Side-chain replacements in a minibinder for a glycosyltransferase

The target is a glycosyltransferase family 2 protein from Streptococcaceae, possibly just one domain of it.

Target sequence: MKDLISVVVTCYNHEDYIEQRLRSIFKQSYRNIELFVLNDGSTDKSAQIIQETLRDSPFPTQFKSHENMGLVMTRNKGLGLINGEFFLFVDSDNF

Starting minibinder: QDADKKEFFELLLEGRKAYLEAVKNGDYEKIFPEEEDPDDIFSSGGVPQVLKIYDPKKYKRLKKLIKKFFQ

Every structure and outcome here is a computed prediction, with no measured affinities behind it.

Round one changes the binder's leucine 13 to methionine and phenylalanine 70 to leucine. Leu13, in the first helix, touches target Glu85 and Phe86, while Phe70, in the tail, meets target Ile5, Gln28, Tyr30, Ile33 and Leu88. With these introduced, predicted affinity rises, and both carry forward. Met13 keeps Phe86, and Leu70 keeps Tyr30 and makes a backbone hydrogen bond to Gln28. The smaller residue may let the tail settle better, though either replacement could be responsible.

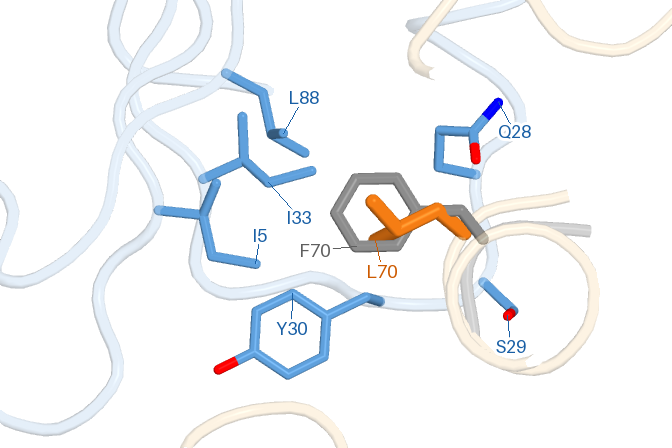
Phenylalanine 70 to leucine, old side chain gray and new orange, with target residues including Gln28 and Tyr30 in blue. Only one of the repeated predictions is pictured each time, with dashes for its possible hydrogen bonds; only those that persist from model to model count as bonds in the text.

Round two tries leucine 12 to glutamine and methionine 13 to leucine. Leu12 rests on the target's strand residues Ile5, Phe86 and Leu88, and Met13 on Phe86. The prediction is a large step back from the best design so far, with no reliable placement of the binder. Since the starting design tolerates Leu13, the likelier cause is a polar amide on that greasy patch.

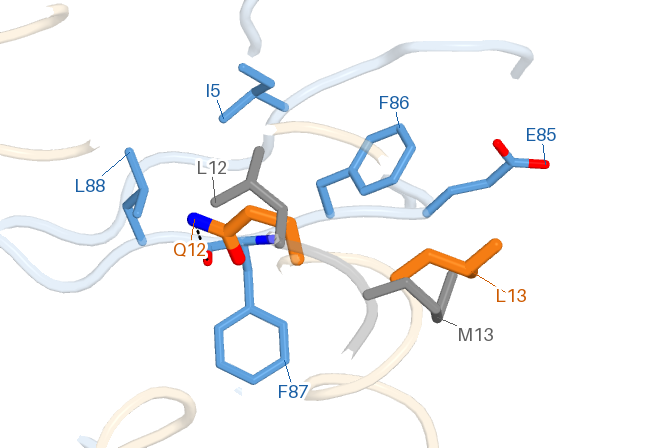
Leucine 12 to glutamine and methionine 13 to leucine, near target Ile5, Phe86 and Leu88.

Round three changes both tyrosine 19 and tyrosine 28 to histidine. Tyr19, in the first helix, hydrogen bonds to target Arg75 and lies against Leu79, Phe87 and Phe89. Tyr28, in a loop, touches target Val72. With both histidines in place, the binder is predicted to fall far short, and its position becomes uncertain. Smaller, more polar rings probably cover these hydrophobic residues poorly.

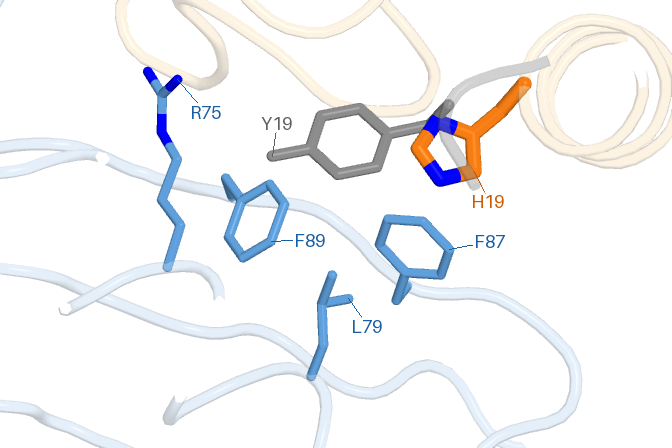
Tyrosine 19 to histidine, with target Arg75, Leu79, Phe87 and Phe89.

Round four pairs phenylalanine 9 to methionine with tyrosine 19 to phenylalanine, removing the hydroxyl from the ring near target Arg75. Phe9, in the first helix, spans target Asp3, Ile5, Tyr30 and Phe86. The modelled complex is much weaker. Met9 loses Ile5, and Phe19 loses Leu79 and the Arg75 hydrogen bond, so either could contribute.

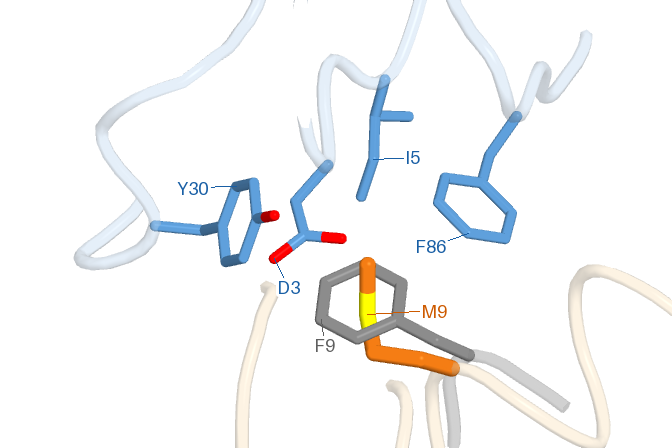
Phenylalanine 9 to methionine, with target Asp3, Ile5, Tyr30 and Phe86.

Round five makes leucine 12 to methionine and isoleucine 41 to proline. Leu12 sits on its hydrophobic patch, and loop residue Ile41 touches target Arg21, Ile25 and Val90. The pair is predicted to be unfavorable for binding. Both new residues keep the same partners, so the contacts do not explain the decline.

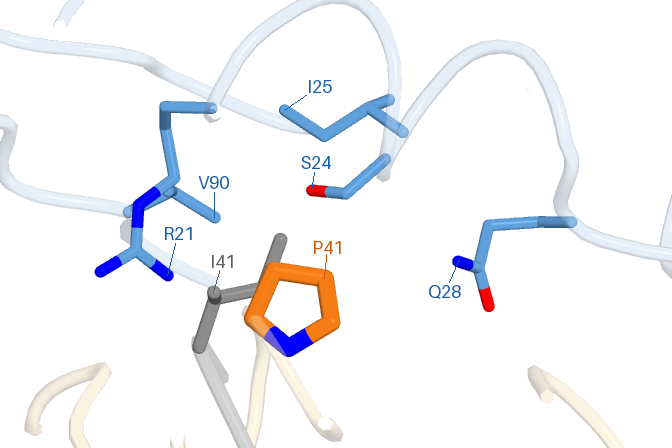
Isoleucine 41 to proline, with target Arg21, Ile25 and Val90.

Round six tests leucine 12 to tryptophan, over target Ile5, Phe86 and Leu88, with proline 33 to methionine, in a loop touching target Leu71 and Asn94. This leaves the binder's predicted hold much looser. The binder shifts, Met33 finds no lasting partner, and binder positions 8, 9 and 12 all lose target Ile5. Tryptophan may be too bulky here, and losing proline may also slacken the loop.

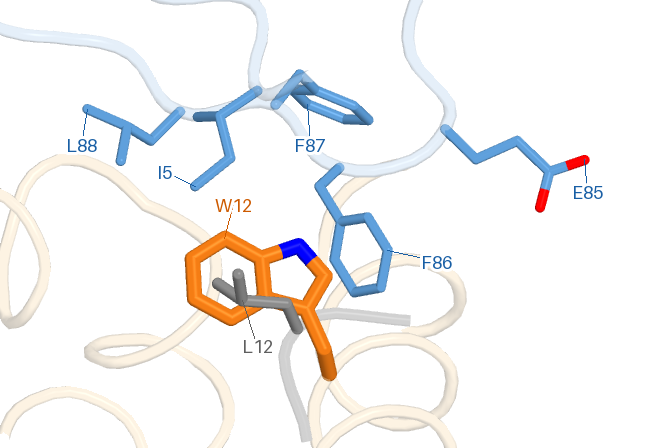
Leucine 12 to tryptophan, with target Ile5, Phe86 and Leu88.

Round seven combines phenylalanine 9 to isoleucine with phenylalanine 32 to tyrosine. Phe9 bridges target Asp3, Ile5, Tyr30 and Phe86, and loop residue Phe32 leans on target Val72. Predicted affinity falls. Tyr32 moves to target Leu71, while Ile9 retains only Phe86, suggesting that a short, branched side chain lacks the ring's reach.

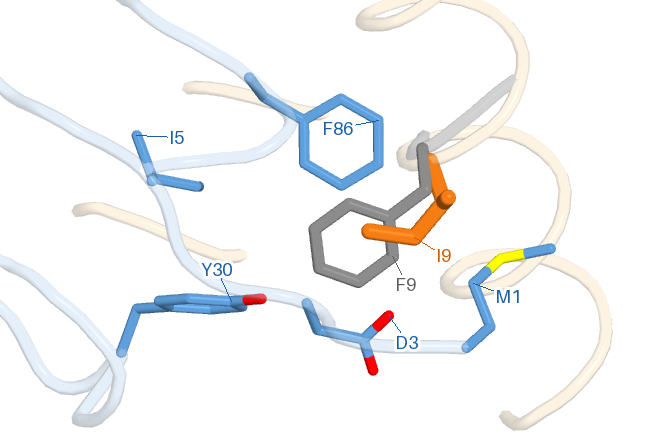
Phenylalanine 9 to isoleucine, with target Asp3, Ile5, Tyr30 and Phe86.

Round eight changes leucine 12 to isoleucine and arginine 16 to phenylalanine. Both are in the first helix, Leu12 on target Ile5, Phe86 and Leu88, and Arg16 along target Phe87. The computed result is a large regression, with no dependable binding arrangement. Isoleucine's branch near the backbone may fit badly, or a rigid ring may be a poor substitute for a flexible, charged chain.

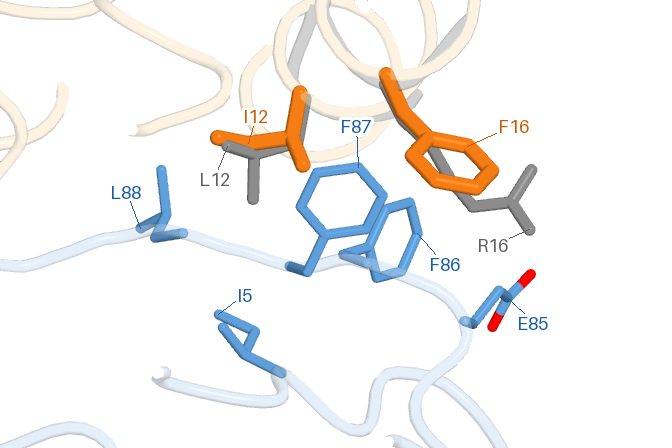
Arginine 16 to phenylalanine and leucine 12 to isoleucine, overlaid on the earlier design's pose, near target Phe86, Phe87 and Leu88.

Round nine tries phenylalanine 9 to valine, between target Tyr30 and Phe86, and glycine 45 to leucine, in a loop that grazes target Arg75, Phe89 and Asp91. The binder is predicted to do far worse than the best design so far, and cannot be placed with confidence. Valine probably leaves a gap, while leucine may crowd a spot where glycine fits.

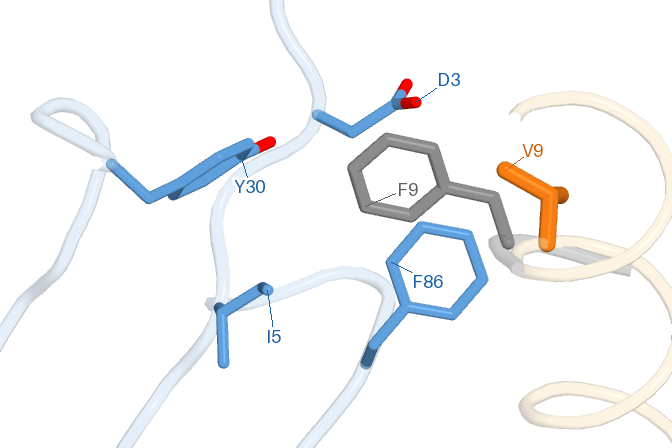
Phenylalanine 9 to valine, with target Asp3, Ile5, Tyr30 and Phe86.

Round ten returns to phenylalanine 9 to isoleucine, now with glutamate 36 to phenylalanine. Phe9 has its usual target partners, and loop residue Glu36 forms a salt bridge with target Arg21. The predicted complex is much weaker. Ile9 again keeps only Phe86, Phe36 touches Arg21 without pairing its charge, and binder Leu70 loses its bond to target Gln28. The drop exceeds round seven's, hinting that the salt bridge helps this design.

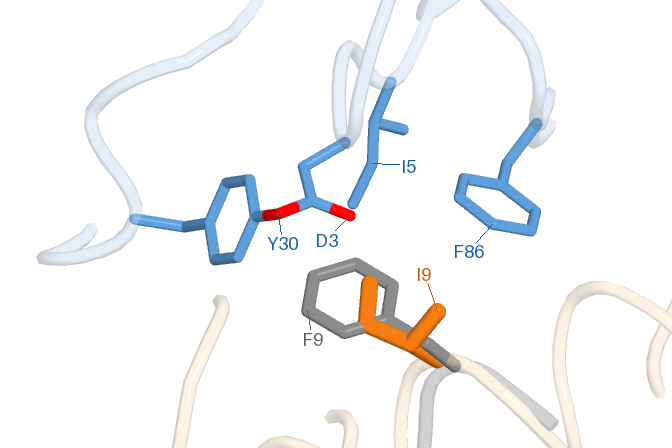
Phenylalanine 9 to isoleucine, beside target Asp3, Ile5, Tyr30 and Phe86.

Round eleven introduces arginine 16 to lysine and glycine 46 to alanine. Arg16 lies along target Phe87, and Gly46, in the second helix, brushes target Arg75. The pair is predicted to favor binding, and both carry forward. Lys16 keeps Phe87 and hydrogen bonds to the backbone of target Glu85, as arginine does in the starting design. Ala46 adds a light touch on target Phe89 and may steady its helix. Elsewhere, binder Ile31 gains target Val72, while Pro33 and Ile41 lose target Leu71 and Arg21, respectively.

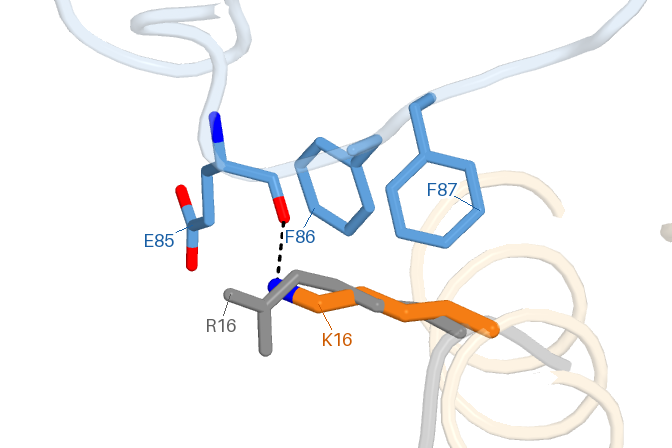
Arginine 16 to lysine, with target Glu85, Phe86 and Phe87.

Round twelve changes serine 44 to glutamine, in a loop, and leucine 62 to phenylalanine, in the third helix. Neither original residue touches the target consistently. The predicted hold loosens. Gln44 only skims target Asn94, and Phe62 stays out of contact. The effect may be indirect, since binder Ile31 loses target Val72 and binder Gln71 loses its backbone bond to target Ser29.

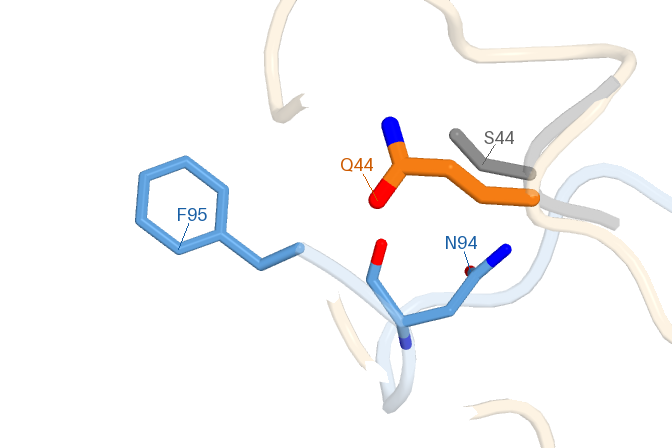
Serine 44 to glutamine, with target Asn94 and Phe95.

Round thirteen tests methionine 13 to phenylalanine and tyrosine 19 to glutamine. Met13 touches target Phe86, and Tyr19 now rests on target Phe87 and Phe89. Predicted affinity drops sharply, and no credible bound position emerges. Glutamine probably cannot replace a ring against these aromatics, though Phe13 could also crowd its site.

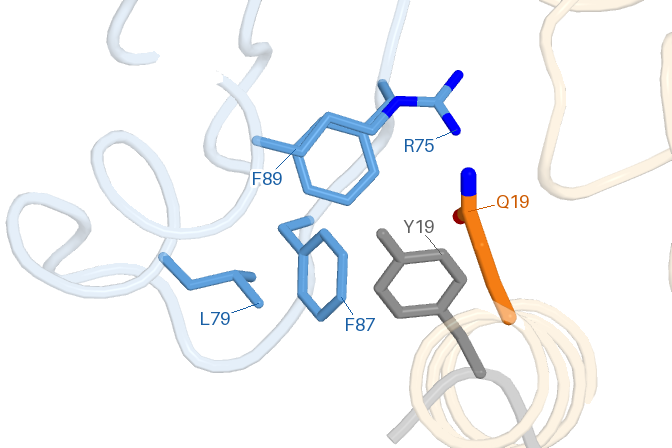
Tyrosine 19 to glutamine, with target Arg75, Leu79, Phe87 and Phe89.

Round fourteen combines isoleucine 41 to proline with serine 44 to glutamine. Ile41 now touches only target Val90, and Ser44 has no regular partner. The prediction is a step down from the best design so far. Pro41 keeps Val90 and adds target Ser24, and Gln44 contributes no stable contact. Binder Ile31 and Phe32 both lose target Val72, suggesting a rearranged loop.

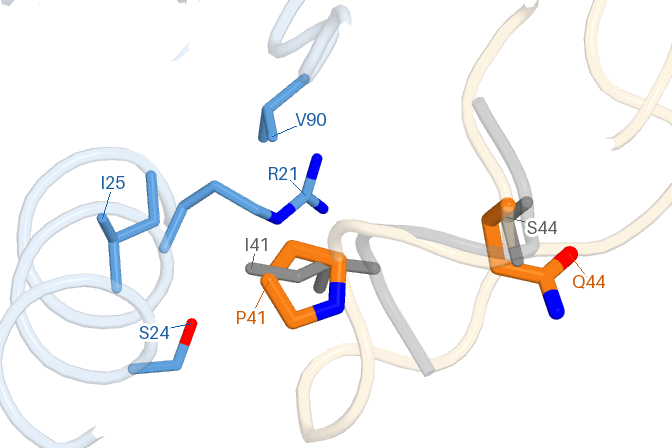
Isoleucine 41 to proline and serine 44 to glutamine, near target Ser24 and Val90.

Round fifteen makes lysine 16 to arginine and isoleucine 41 to proline. Lys16 engages target Phe87 and the Glu85 backbone, and Ile41 meets target Val90. The binder is predicted to underperform the best design so far. Arg16 lacks the hydrogen bond, and Pro41 again adds Ser24. Every variant with Pro41 ranks lower, perhaps because proline constrains the loop, but it is never tested alone.

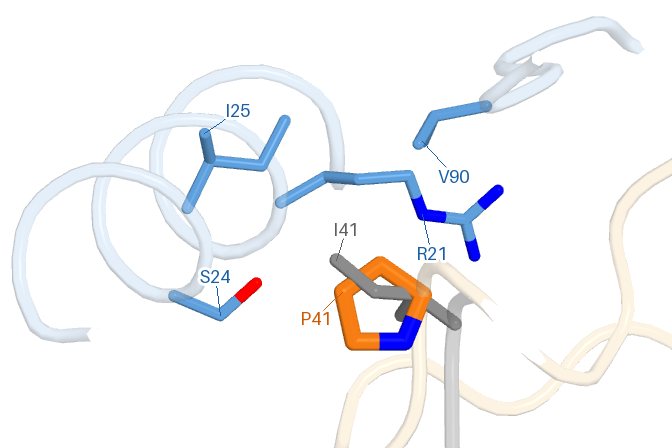
Isoleucine 41 to proline, with target Arg21, Ser24, Ile25 and Val90.

Round sixteen pairs tyrosine 19 to phenylalanine with proline 48 to aspartate. Tyr19 covers target Phe87 and Phe89, and Pro48, in the second helix, meets target Leu88. The modelled complex is far weaker, its arrangement unresolved. A charge against leucine is a plausible cause, although Phe19 also appears in round four's large loss.

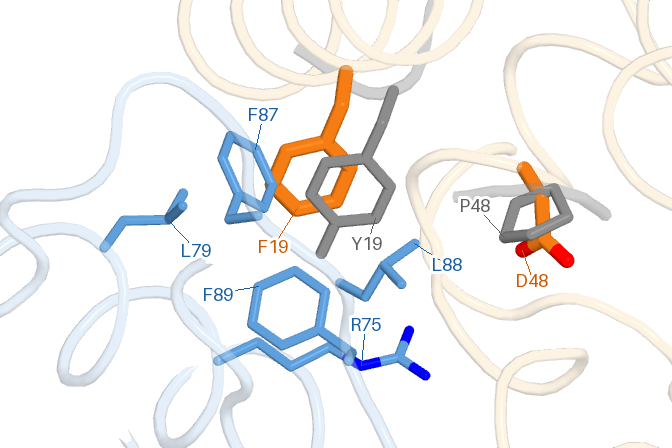
Tyrosine 19 to phenylalanine and proline 48 to aspartate, near target Phe87, Leu88 and Phe89.

The best design overall comes from round eleven. It adds Met13, Lys16, Ala46 and Leu70 to the starting binder, ranks above it, and has a confidently predicted interface.

Final sequence: QDADKKEFFELLMEGKKAYLEAVKNGDYEKIFPEEEDPDDIFSSGAVPQVLKIYDPKKYKRLKKLIKKFLQ

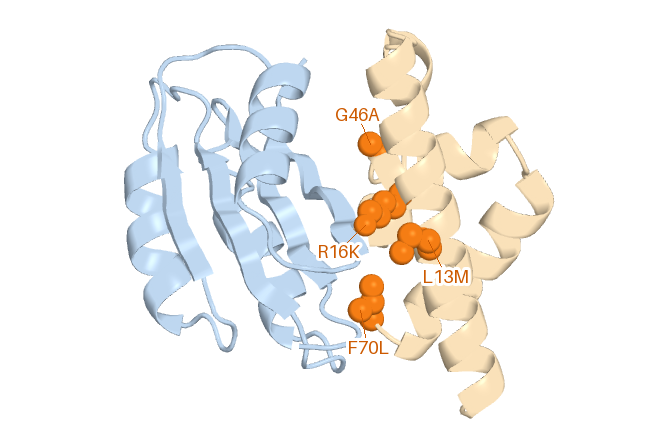
The final complex, target pale blue and binder pale orange, with side chains that differ from the start as orange spheres.

The predictions favor hydrophobic cover for the target's strands, especially Ile5 and Phe86 through Val90. On the binder, that means a broad ring at Phe9, leucine at 12 and tyrosine at 19, supported by Met13, Ile41, Phe42, Val47 and Pro48. Binder Tyr28, Ile31 and Phe32 cover target Val72. Hydrogen bonds complete the interface, from binder Lys16 to the target's Glu85 backbone and from the binder's tail to target Gln28 and Ser29. The best design also has a small alanine at 46 and leucine at 70.

Because the replacements come in pairs, individual preferences remain inferences. Still, the predictions argue against shrinking position 9, reshaping position 12, replacing Tyr19, putting proline at 41 or glutamine at 44, and setting polar or charged groups against the target's hydrophobic strands.